How a nanobody meets the iron transporter FeoA

The patch of FeoA that this nanobody covers is a strip of β-strand flanked by loops, greasy in the middle and studded with arginines around the edge. The target is the iron transporter FeoA from Pseudomonadota, a small protein associated with bacterial uptake of ferrous iron. A binder here has two jobs: to fill the greasy strip, and to give the positive charges around it something to pair with.

The target chain, which may be one domain of the full protein, reads: MDMSRTVVPALDLVSLPRRQRATVAAIDWTRLAVPEARRLRELGFDEGVAVEVLHRASLGSGPIACRIGRMTVALRRAVAGAVHVAPATAE

The starting nanobody reads: QVQLQESGGGLVQPGGSLRLSCAASGLTFSIESMGWFRQAPGKEREFVAMIDWSDGSADYADSVKGRFTISRDNGKNTVYLQMDSLKPEDTAVYYCAAIIDIDDQLELLFGYLSWGQGTQVTVSS

Computed backbone of the complex, before any changes:
């Protein structure tokens, strides 16, 4: 096990398994245009907020339906890929 | 603009069945997924089921799995929810939801989530 550098898993909303509870760990704002970043903030994506993937439309191209806090939203995968998550403790 | 019209709600006894329908209409649009959410009095809107429009794969909330079945008719732009073994806990307004691809630059980045007006389902003895 490498002790000199901690590897932080880069789990994002695209890769989060359906119905697995997680929290927003970080958002890579550098991957987002200004309107995308503003919209993501308006939807409540912020560090520490609870998130869960509800449904993925077709593999590869479709948007992801997710719960964020108390809201339900749909994100394109390019935007969802900028949202990094920390999964909840495994059951 | 896309309109979603639900139908099929009503009053039913515990153990009974209902079938909800939701038809999408409007100008040029492409459906990515459709599904159902519900909101009981004093509670937050919660996910029930959603179906992928292209391959028909479905996701269900744990509370309805095995009792509810979602299906679609692509030719009619219609999603259905067959609700069997209904319980008083299923009492809620059921909302149709659709993820629609509209030719709008911002919506191409975020997907467009559209909602119906809701249909009441009441399960009472």
């Amino acid at each position: 096990m490498d002790m000199s550098r901690t590897v932080v898993p880069a789990l994002d909303l695209v890769s989060l398994p359906r119905r697995q509870r997680a929290t927003v760990a970080a958002i890579d704002w550098t991957r987002l245009a200004v309107p995308e970043a503003r919209r993501l903030r308006e939807l409540g994506f912020d560090e520490g907020v609870a998130v869960e993937v509800l449904h993925r439309a077709s593999l590869g191209s479709g948007p992801i339906a997710c719960r964020i806090g108390r809201m339900t939203v749909a994100l394109r995968r390019a935007v969802a890929g900028a949202v990094h998550v920390a999964p909840a403790t495994a059951e | 603009q896309v309109q979603l019209q639900e139908s099929g709600g009503g009053l039913v006894q515990p153990g009974g069945s209902l079938r909800l329908s939701c038809a999408a209409s409007g100008l040029t649009f492409s459906i990515e997924s459709m599904g159902w959410f519900r909101q009981a009095p004093g509670k937050e809107r919660e996910f029930v089921a959603m179906i992928d429009w292209s391959d028909g794969s479905a996701d269900y909330a744990d509370s309805v799995k095995g009792r509810f079945t979602i299906s679609r008719d692509n030719g009619k732009n219609t999603v259905y929810l067959q609700m069997d073994s209904l319980k008083p806990e299923d009492t809620a307004v059921y909302y149709c939801a659709a993820i629609i691809d509209i030719d709008d630059q911002l919506e191409l980045l975020f997907g467009y989530l559209s909602w119906g007006q809701g249909t009441q389902v009441t399960v009472s003895s």

Residues are numbered sequentially along each chain, so the nanobody numbers do not follow an antibody scheme. The effects on binding are predictions, scored on interfaces that a model built; nothing here was measured.

In the starting model, the binder's third loop (CDR3) does much of the work. Its Phe110 reaches a broad group of target residues, including Arg39, Leu40 and Leu75, while Leu113 rests on target Thr72 and Val73, and Ile99 on Pro63 and Ala74. Two binder acids, Glu32 in CDR1 and Asp101 in CDR3, form salt bridges with target Arg76. In CDR2, binder Asp59 pairs with target Arg18 and hydrogen-bonds to His55. Each trial below changes the working design, meaning the best one so far.

The first trial makes three replacements in the starting binder: glutamate 32 to arginine, serine 33 to aspartate, and phenylalanine 110 to glutamate. The predicted verdict on binding is worse, so the starting design stays. Before the change, Glu32 pairs with target Arg76, Ser33 only grazes His55 and Ala57, and Phe110 covers its wide greasy patch. Afterwards the model cannot settle on how the variant docks, so there are no new contacts to read. A likely contributor is the reversed charge at 32, which would set arginine against arginine, but the three replacements are not separated.

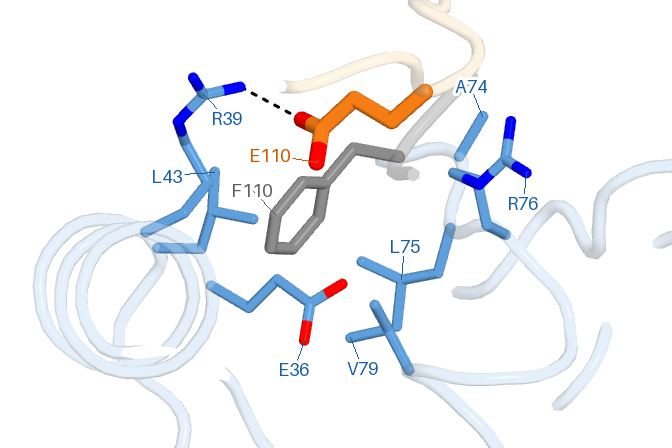
Phenylalanine 110 to glutamate in the binder, with the old side chain gray, the new one orange and target residues in blue, among them Glu36, Arg39, Leu75 and Arg76. Dashes in these pictures mark polar contacts in a single prediction; the description keeps to bonds found in a majority of the models.

The next trial works lower in CDR3, where glycine 111 to leucine and leucine 113 to phenylalanine are made together. Here the binder's predicted affinity climbs by a large margin, and both replacements are carried forward. Gly111 hardly meets the target, whereas Leu111 lies against Pro63, Ala74 and Arg76. Phe113 keeps Leu113's contacts with Thr72 and Val73 and adds Ala65. The binder also shifts: Asp59 gains hydrogen bonds to Ser58, while Glu44 gives up its salt bridge with Arg70 and ends up near the like-charged Glu52. The gain plausibly comes from more greasy surface being buried along the strand, though the pair cannot be split.

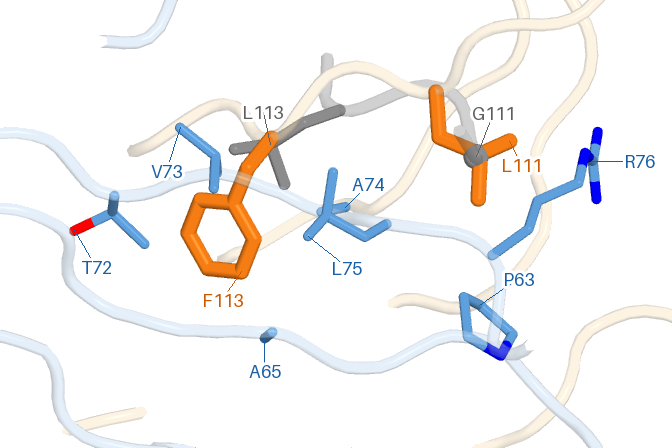
Leucine 113 to phenylalanine and glycine 111 to leucine in the binder, near target residues including Pro63, Ala65, Thr72, Val73 and Ala74.

Consider serine 30 to arginine with leucine 109 to asparagine, a pair predicted to leave binding about where it was. The working design is kept. Residue 30, in CDR1, has no steady contact with the target as either serine or arginine. In CDR3, Leu109 only brushes target Arg76 in the working design, and Asn109 does the same. The pose moves a little, and Asp59 loses its hydrogen bonds to Ser58 while Glu32 regains Pro63 and Phe37 regains Thr72. With so little touching at either replaced position, a flat result is unsurprising.

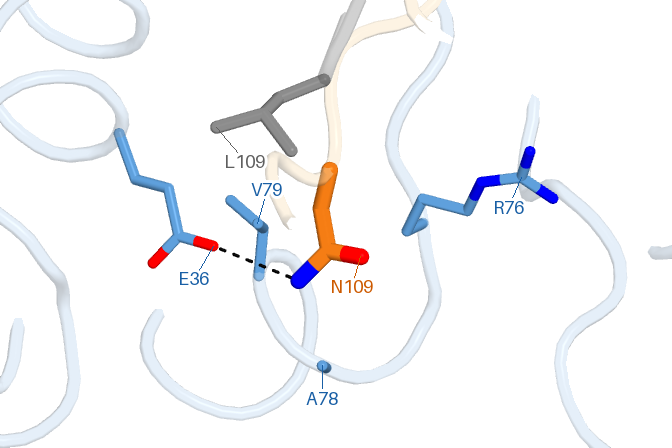
Leucine 109 to asparagine in the binder, with target residues Glu36, Arg76, Ala78 and Val79 drawn.

Against the working design, the variant with aspartate 101 to arginine, leucine 108 to valine and tyrosine 112 to proline is predicted to lose badly on affinity. It is dropped. Asp101 holds a salt bridge with target Arg76; Arg101 puts a second positive charge beside it. Tyr112 rests on target Arg39, and Pro112 makes no steady contact. Val108 does gain a hydrogen bond from its backbone to Arg76, but Glu32 loses its own salt bridge with that arginine. The swap from attraction to repulsion at 101 is the most natural suspect, although three replacements share the result.

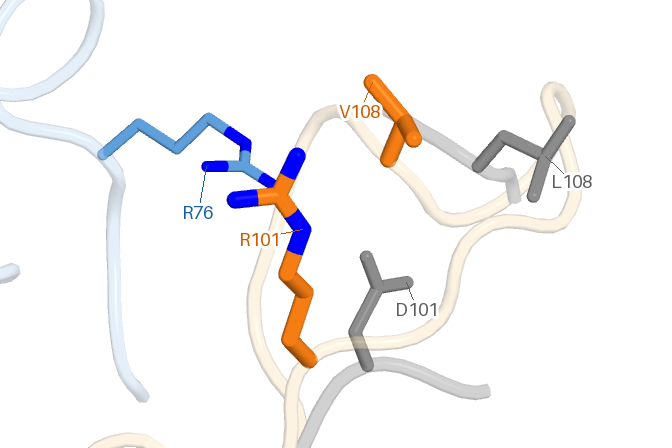
Leucine 108 to valine and aspartate 101 to arginine in the binder, beside target Arg76.

Leucine 109 to tryptophan, phenylalanine 110 to tryptophan and phenylalanine 113 to serine go into the working design together. The predicted verdict is much worse binding, and none of them is kept. In the working design Leu109 barely meets Arg76, Phe110 lies on Pro35, Glu36 and Arg39, and Phe113 covers Ala65, Thr72 and Val73. The model finds no dependable pose for the variant, so its contacts cannot be compared. Serine is small and polar, and probably cannot fill the space that Phe113 occupies on the strand. What the two tryptophans contribute is unknown.

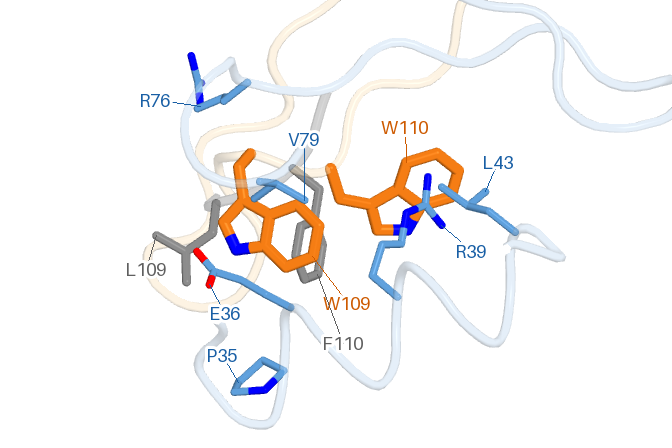
Leucine 109 to tryptophan and phenylalanine 110 to tryptophan, with the variant laid onto the earlier design's pose, near target residues including Pro35, Glu36, Arg39 and Arg76.

Where phenylalanine 110 becomes methionine and leucine 111 becomes histidine, the binder's predicted affinity slips a long way, and the working design stands. Met110 keeps contact with Arg39 but loses Pro35 and Glu36. His111 still touches Pro63 and Arg76 but no longer Ala74. The pose shifts too, costing Glu32 its salt bridge with Arg76, while Ser33 picks up a hydrogen bond to His55. Histidine is more polar than leucine, which may suit this greasy spot poorly, but the loss belongs to the pair.

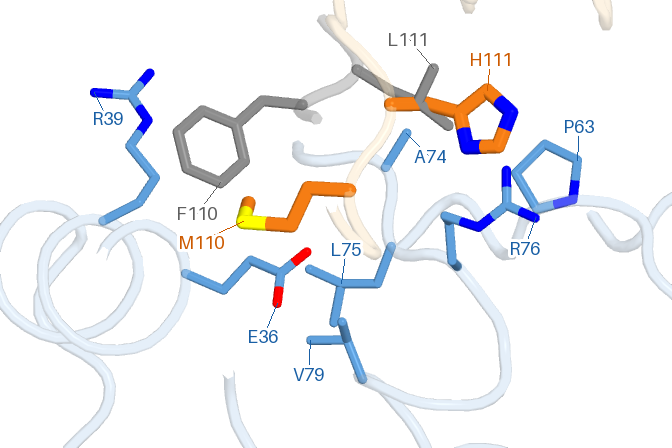
Leucine 111 to histidine and phenylalanine 110 to methionine in the binder, near target residues including Arg39, Pro63, Ala74 and Arg76.

Consider serine 33 to glutamate, phenylalanine 110 to arginine and tyrosine 112 to isoleucine, which together are predicted to improve binding. All three join the working design. Ser33 has no steady contact, while Glu33 hydrogen-bonds to target His55. Arg110 gives up Phe110's contacts with Pro35, Glu36 and Arg39, and Ile112 trades Tyr112's contact with Arg39 for a faint touch on Ala74. Nearby, Leu111 now reaches Leu75 as well, and Asp59 loses its hydrogen bond to His55. The new polar contact from Glu33 may help; the contacts do not explain why losing Phe110 comes without a visible penalty.

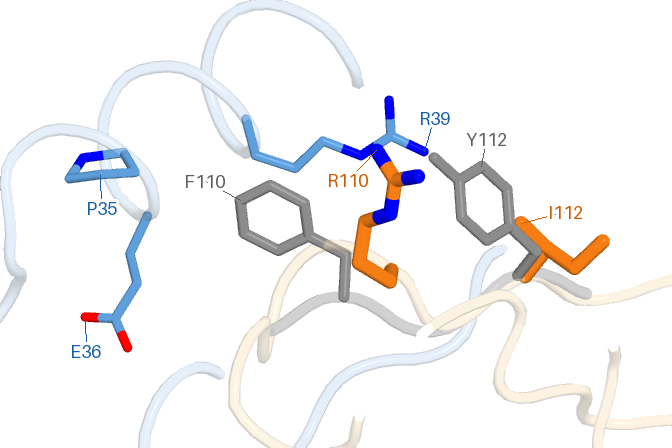
Phenylalanine 110 to arginine and tyrosine 112 to isoleucine in the binder, near target Pro35, Glu36 and Arg39.

Against this updated design, the variant with methionine 50 to glutamine, aspartate 101 to asparagine and leucine 111 to isoleucine loses on predicted affinity, and by a lot. Nothing is carried over. In the working design, Met50 in CDR2 sits against His55, Asp101 pairs with Arg76, and Leu111 spans Pro63, Ala74, Leu75 and Arg76. The variant has no pose the model trusts. Asparagine is close to aspartate in size but carries no charge, so it cannot keep the salt bridge, and that may be part of the loss. The shares of the other two are unclear.

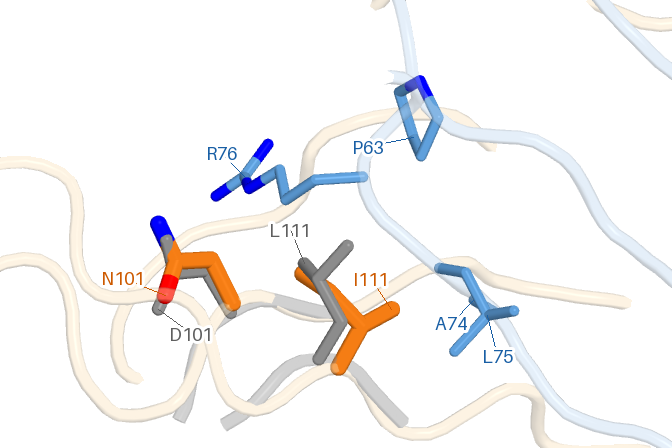
Leucine 111 to isoleucine and aspartate 101 to asparagine, with the variant laid onto the earlier design's pose, near target Pro63, Ala74, Leu75 and Arg76.

Aspartate 103 to serine and leucine 109 to asparagine, both in CDR3, are tried next. The predicted verdict is improved binding, and both are kept. Residue 103 has no steady contact with the target before or after. Leu109 rests on Glu36 in the working design, while Asn109 only skims Arg76. The contacts therefore do not explain the gain. The same change at 109 made little difference earlier, when it came with a different partner and in an earlier version of the binder.

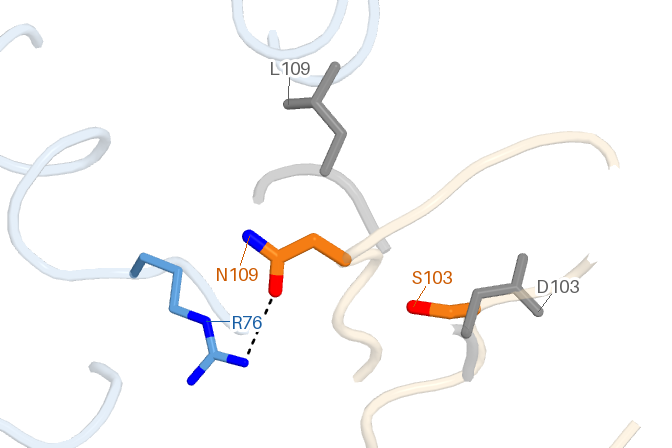
Leucine 109 to asparagine and aspartate 103 to serine, with the old binder laid onto the new pose, beside target Arg76.

Where glutamate 32 and isoleucine 99 both become tryptophan, the binder's predicted affinity slips heavily, and the working design is unchanged. Glu32 supplies one of the two salt bridges to Arg76, and Ile99 sits against Pro63 and Ala74. With both replaced, the model offers no reliable pose. Tryptophan has no charge to offer Arg76, which may account for some of the loss, but the trial does not separate position 32 from position 99.

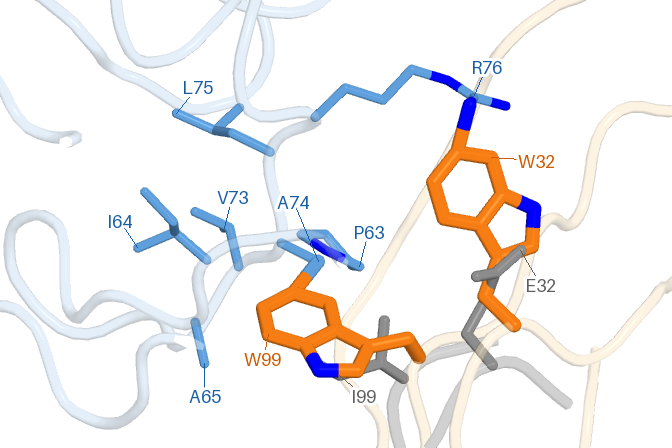
Isoleucine 99 to tryptophan and glutamate 32 to tryptophan in the binder, near target residues including Pro63, Ala65, Ala74 and Arg76.

Consider aspartate 55 to glycine with isoleucine 112 to glutamate, predicted to leave binding about the same. The working design is retained. Position 55, in CDR2, touches nothing steadily in either form, and Ile112's faint brush with Ala74 disappears. Elsewhere, Glu33 gains contact with His55 and Ala57, Phe37 exchanges Leu54 for Thr72, and Glu44 loses a salt bridge with Arg21. Both replaced side chains sit at the margin of the interface, which fits the flat result.

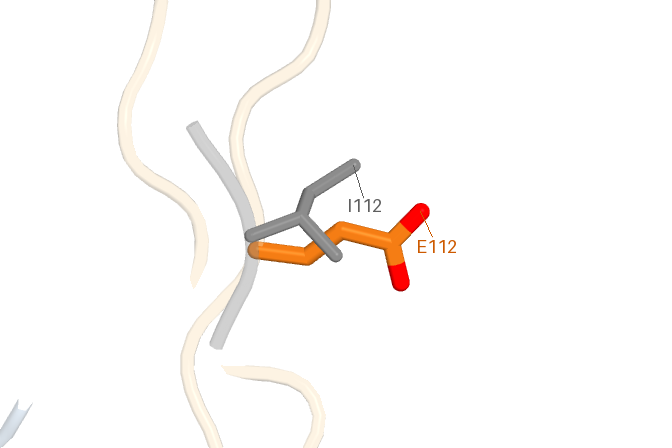
Isoleucine 112 to glutamate in the binder, with no target residue close enough to be drawn.

Against the working design, the variant with serine 30 to arginine and isoleucine 102 to arginine roughly ties on predicted affinity, so it is not adopted. Neither position has a steady target contact before or after. Around them, Glu33 gains Pro63, while Glu44's salt bridge with Arg21 and Trp115's hydrogen bond to Thr72 are lost. Two added positive charges seem to matter little this far from the target's surface.

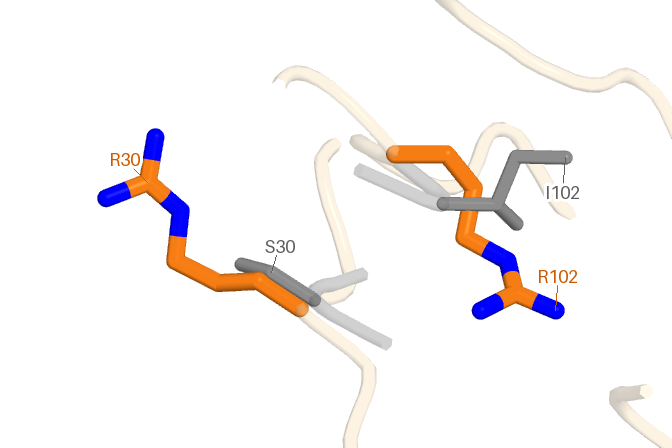
Serine 30 to arginine and isoleucine 102 to arginine in the binder, with no target residue close enough to be drawn.

Serine 30 to arginine returns, now paired with aspartate 55 to glycine. The predicted verdict is steady binding, and the working design stays as it is. Neither residue meets the target in either form, and no other contact is seen to change. That is probably why the prediction hardly moves.

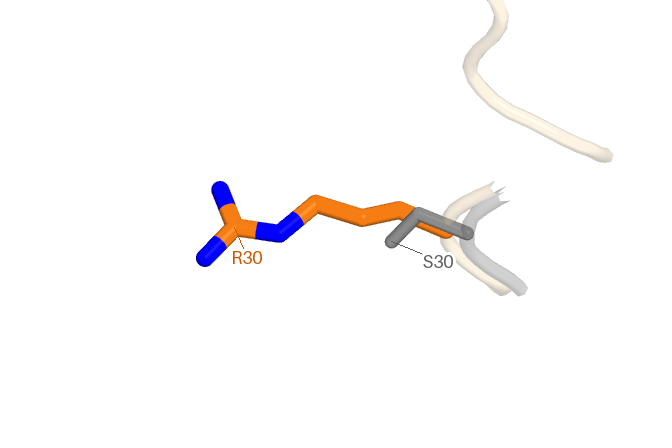
Serine 30 to arginine in the binder, with no target residue close enough to be drawn.

Where glutamate 32 becomes aspartate, isoleucine 99 becomes threonine and leucine 111 becomes valine, the binder's predicted affinity slips by a large margin. The three are set aside. Asp32 keeps the salt bridge with Arg76 and even touches Pro63. Thr99 holds Pro63 but loses Ala74, and Val111 loses Leu75 while its backbone gains a hydrogen bond to Arg39. Since the salt bridge survives, the shorter side chains at 99 and 111, which fill less of the greasy strip, are a reasonable suspicion, though not an isolated cause.

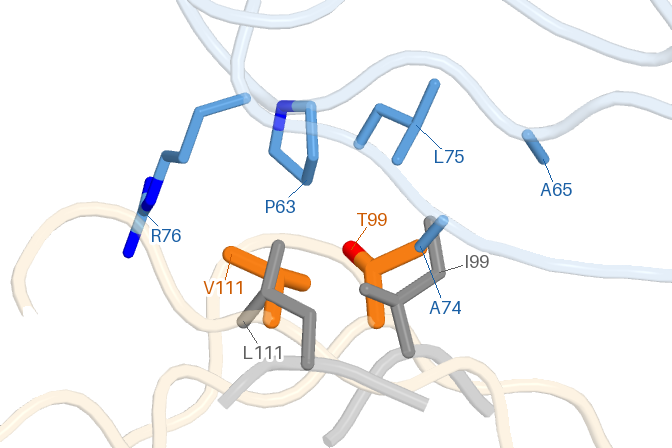
Leucine 111 to valine and isoleucine 99 to threonine in the binder, near target residues including Pro63, Ala74, Leu75 and Arg76.

Consider isoleucine 99 to valine with leucine 111 to glutamine, a pair predicted to worsen binding severely. The working design holds. Ile99 and Leu111 sit side by side on the target, sharing Pro63 and Ala74, and the variant gives no pose firm enough to compare. Glutamine puts a polar group where leucine lay against greasy neighbors, which may weigh more than trimming isoleucine to valine, but the trial cannot confirm that.

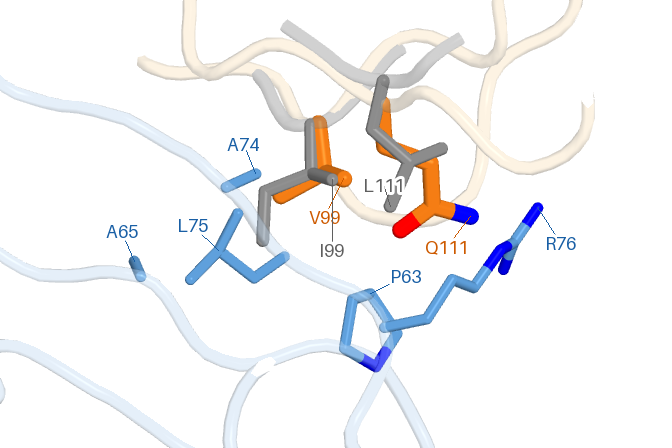
Leucine 111 to glutamine and isoleucine 99 to valine, with the variant laid onto the earlier design's pose, near target residues including Pro63, Ala65, Ala74 and Leu75.

Against the working design, the variant with isoleucine 100 to valine and isoleucine 112 to glutamate comes out about level on predicted affinity, and it is not carried forward. Residue 100 has no steady target contact in either form, and 112 again gives up only its light touch on Ala74. Glu33 gains Pro63, and Trp115 loses its hydrogen bond to Thr72. With little contact to lose at either position, little change is expected.

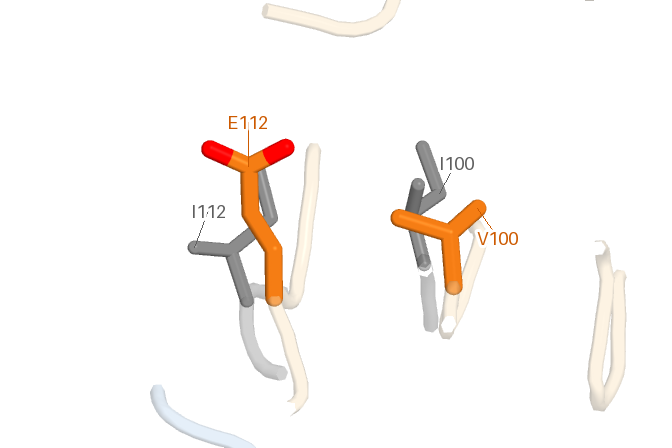
Isoleucine 112 to glutamate and isoleucine 100 to valine in the binder, with no target residue close enough to be drawn.

That was the last trial. The best design is the one formed when serine 103 and asparagine 109 joined the earlier gains, and it is predicted to bind far better than the start. It carries seven replacements: glutamate 33, serine 103, asparagine 109, arginine 110, leucine 111, isoleucine 112 and phenylalanine 113.

The final nanobody reads: QVQLQESGGGLVQPGGSLRLSCAASGLTFSIEEMGWFRQAPGKEREFVAMIDWSDGSADYADSVKGRFTISRDNGKNTVYLQMDSLKPEDTAVYYCAAIIDISDQLELNRLIFSWGQGTQVTVSS

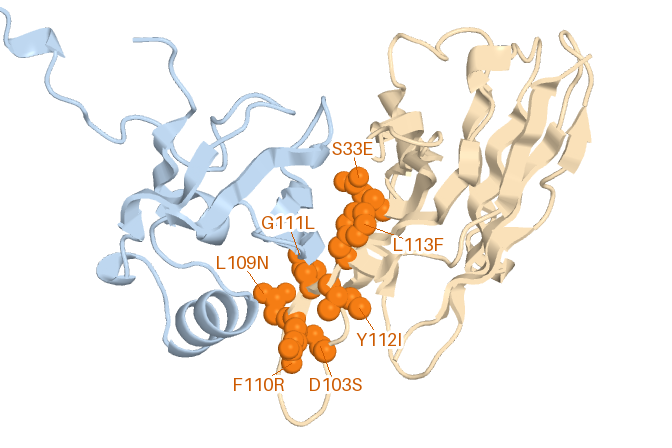
The whole final complex, with the target in pale blue, the binder in pale orange, and the side chains that differ from the start as orange spheres.

What does this target want from a binder? The predictions favor a greasy core in CDR3 set against the strand. Position 111 looks best as leucine: histidine, isoleucine, valine and glutamine all appear in variants that fall far behind, though always in company. Position 113 favors phenylalanine over Ala65, Thr72 and Val73, and serine there is part of a heavy loss. Position 99 favors isoleucine against Pro63 and Ala74, with tryptophan, threonine and valine all found in losing combinations.

Around that core, the predictions favor acids facing target Arg76. Asp101 and Glu32 both pair with it, and variants that put arginine or a neutral side chain at either position fare worse. Aspartate at 32 keeps the bridge, but its own effect is hidden by its partners. On the other flank, target His55 and Ser58 suit Glu33, Met50 and Asp59, which offer polar contacts and some packing.

Position 110 is harder to read. Arginine there belongs to an improving set even though it lies near target Arg39, while glutamate, tryptophan and methionine belong to losing ones. Positions 30, 55, 100 and 102 have no steady contact and tolerate the changes tried, as does 112 when isoleucine becomes glutamate. What the predictions advise against is a positive charge facing Arg76, and polar or shortened side chains in the greasy strip.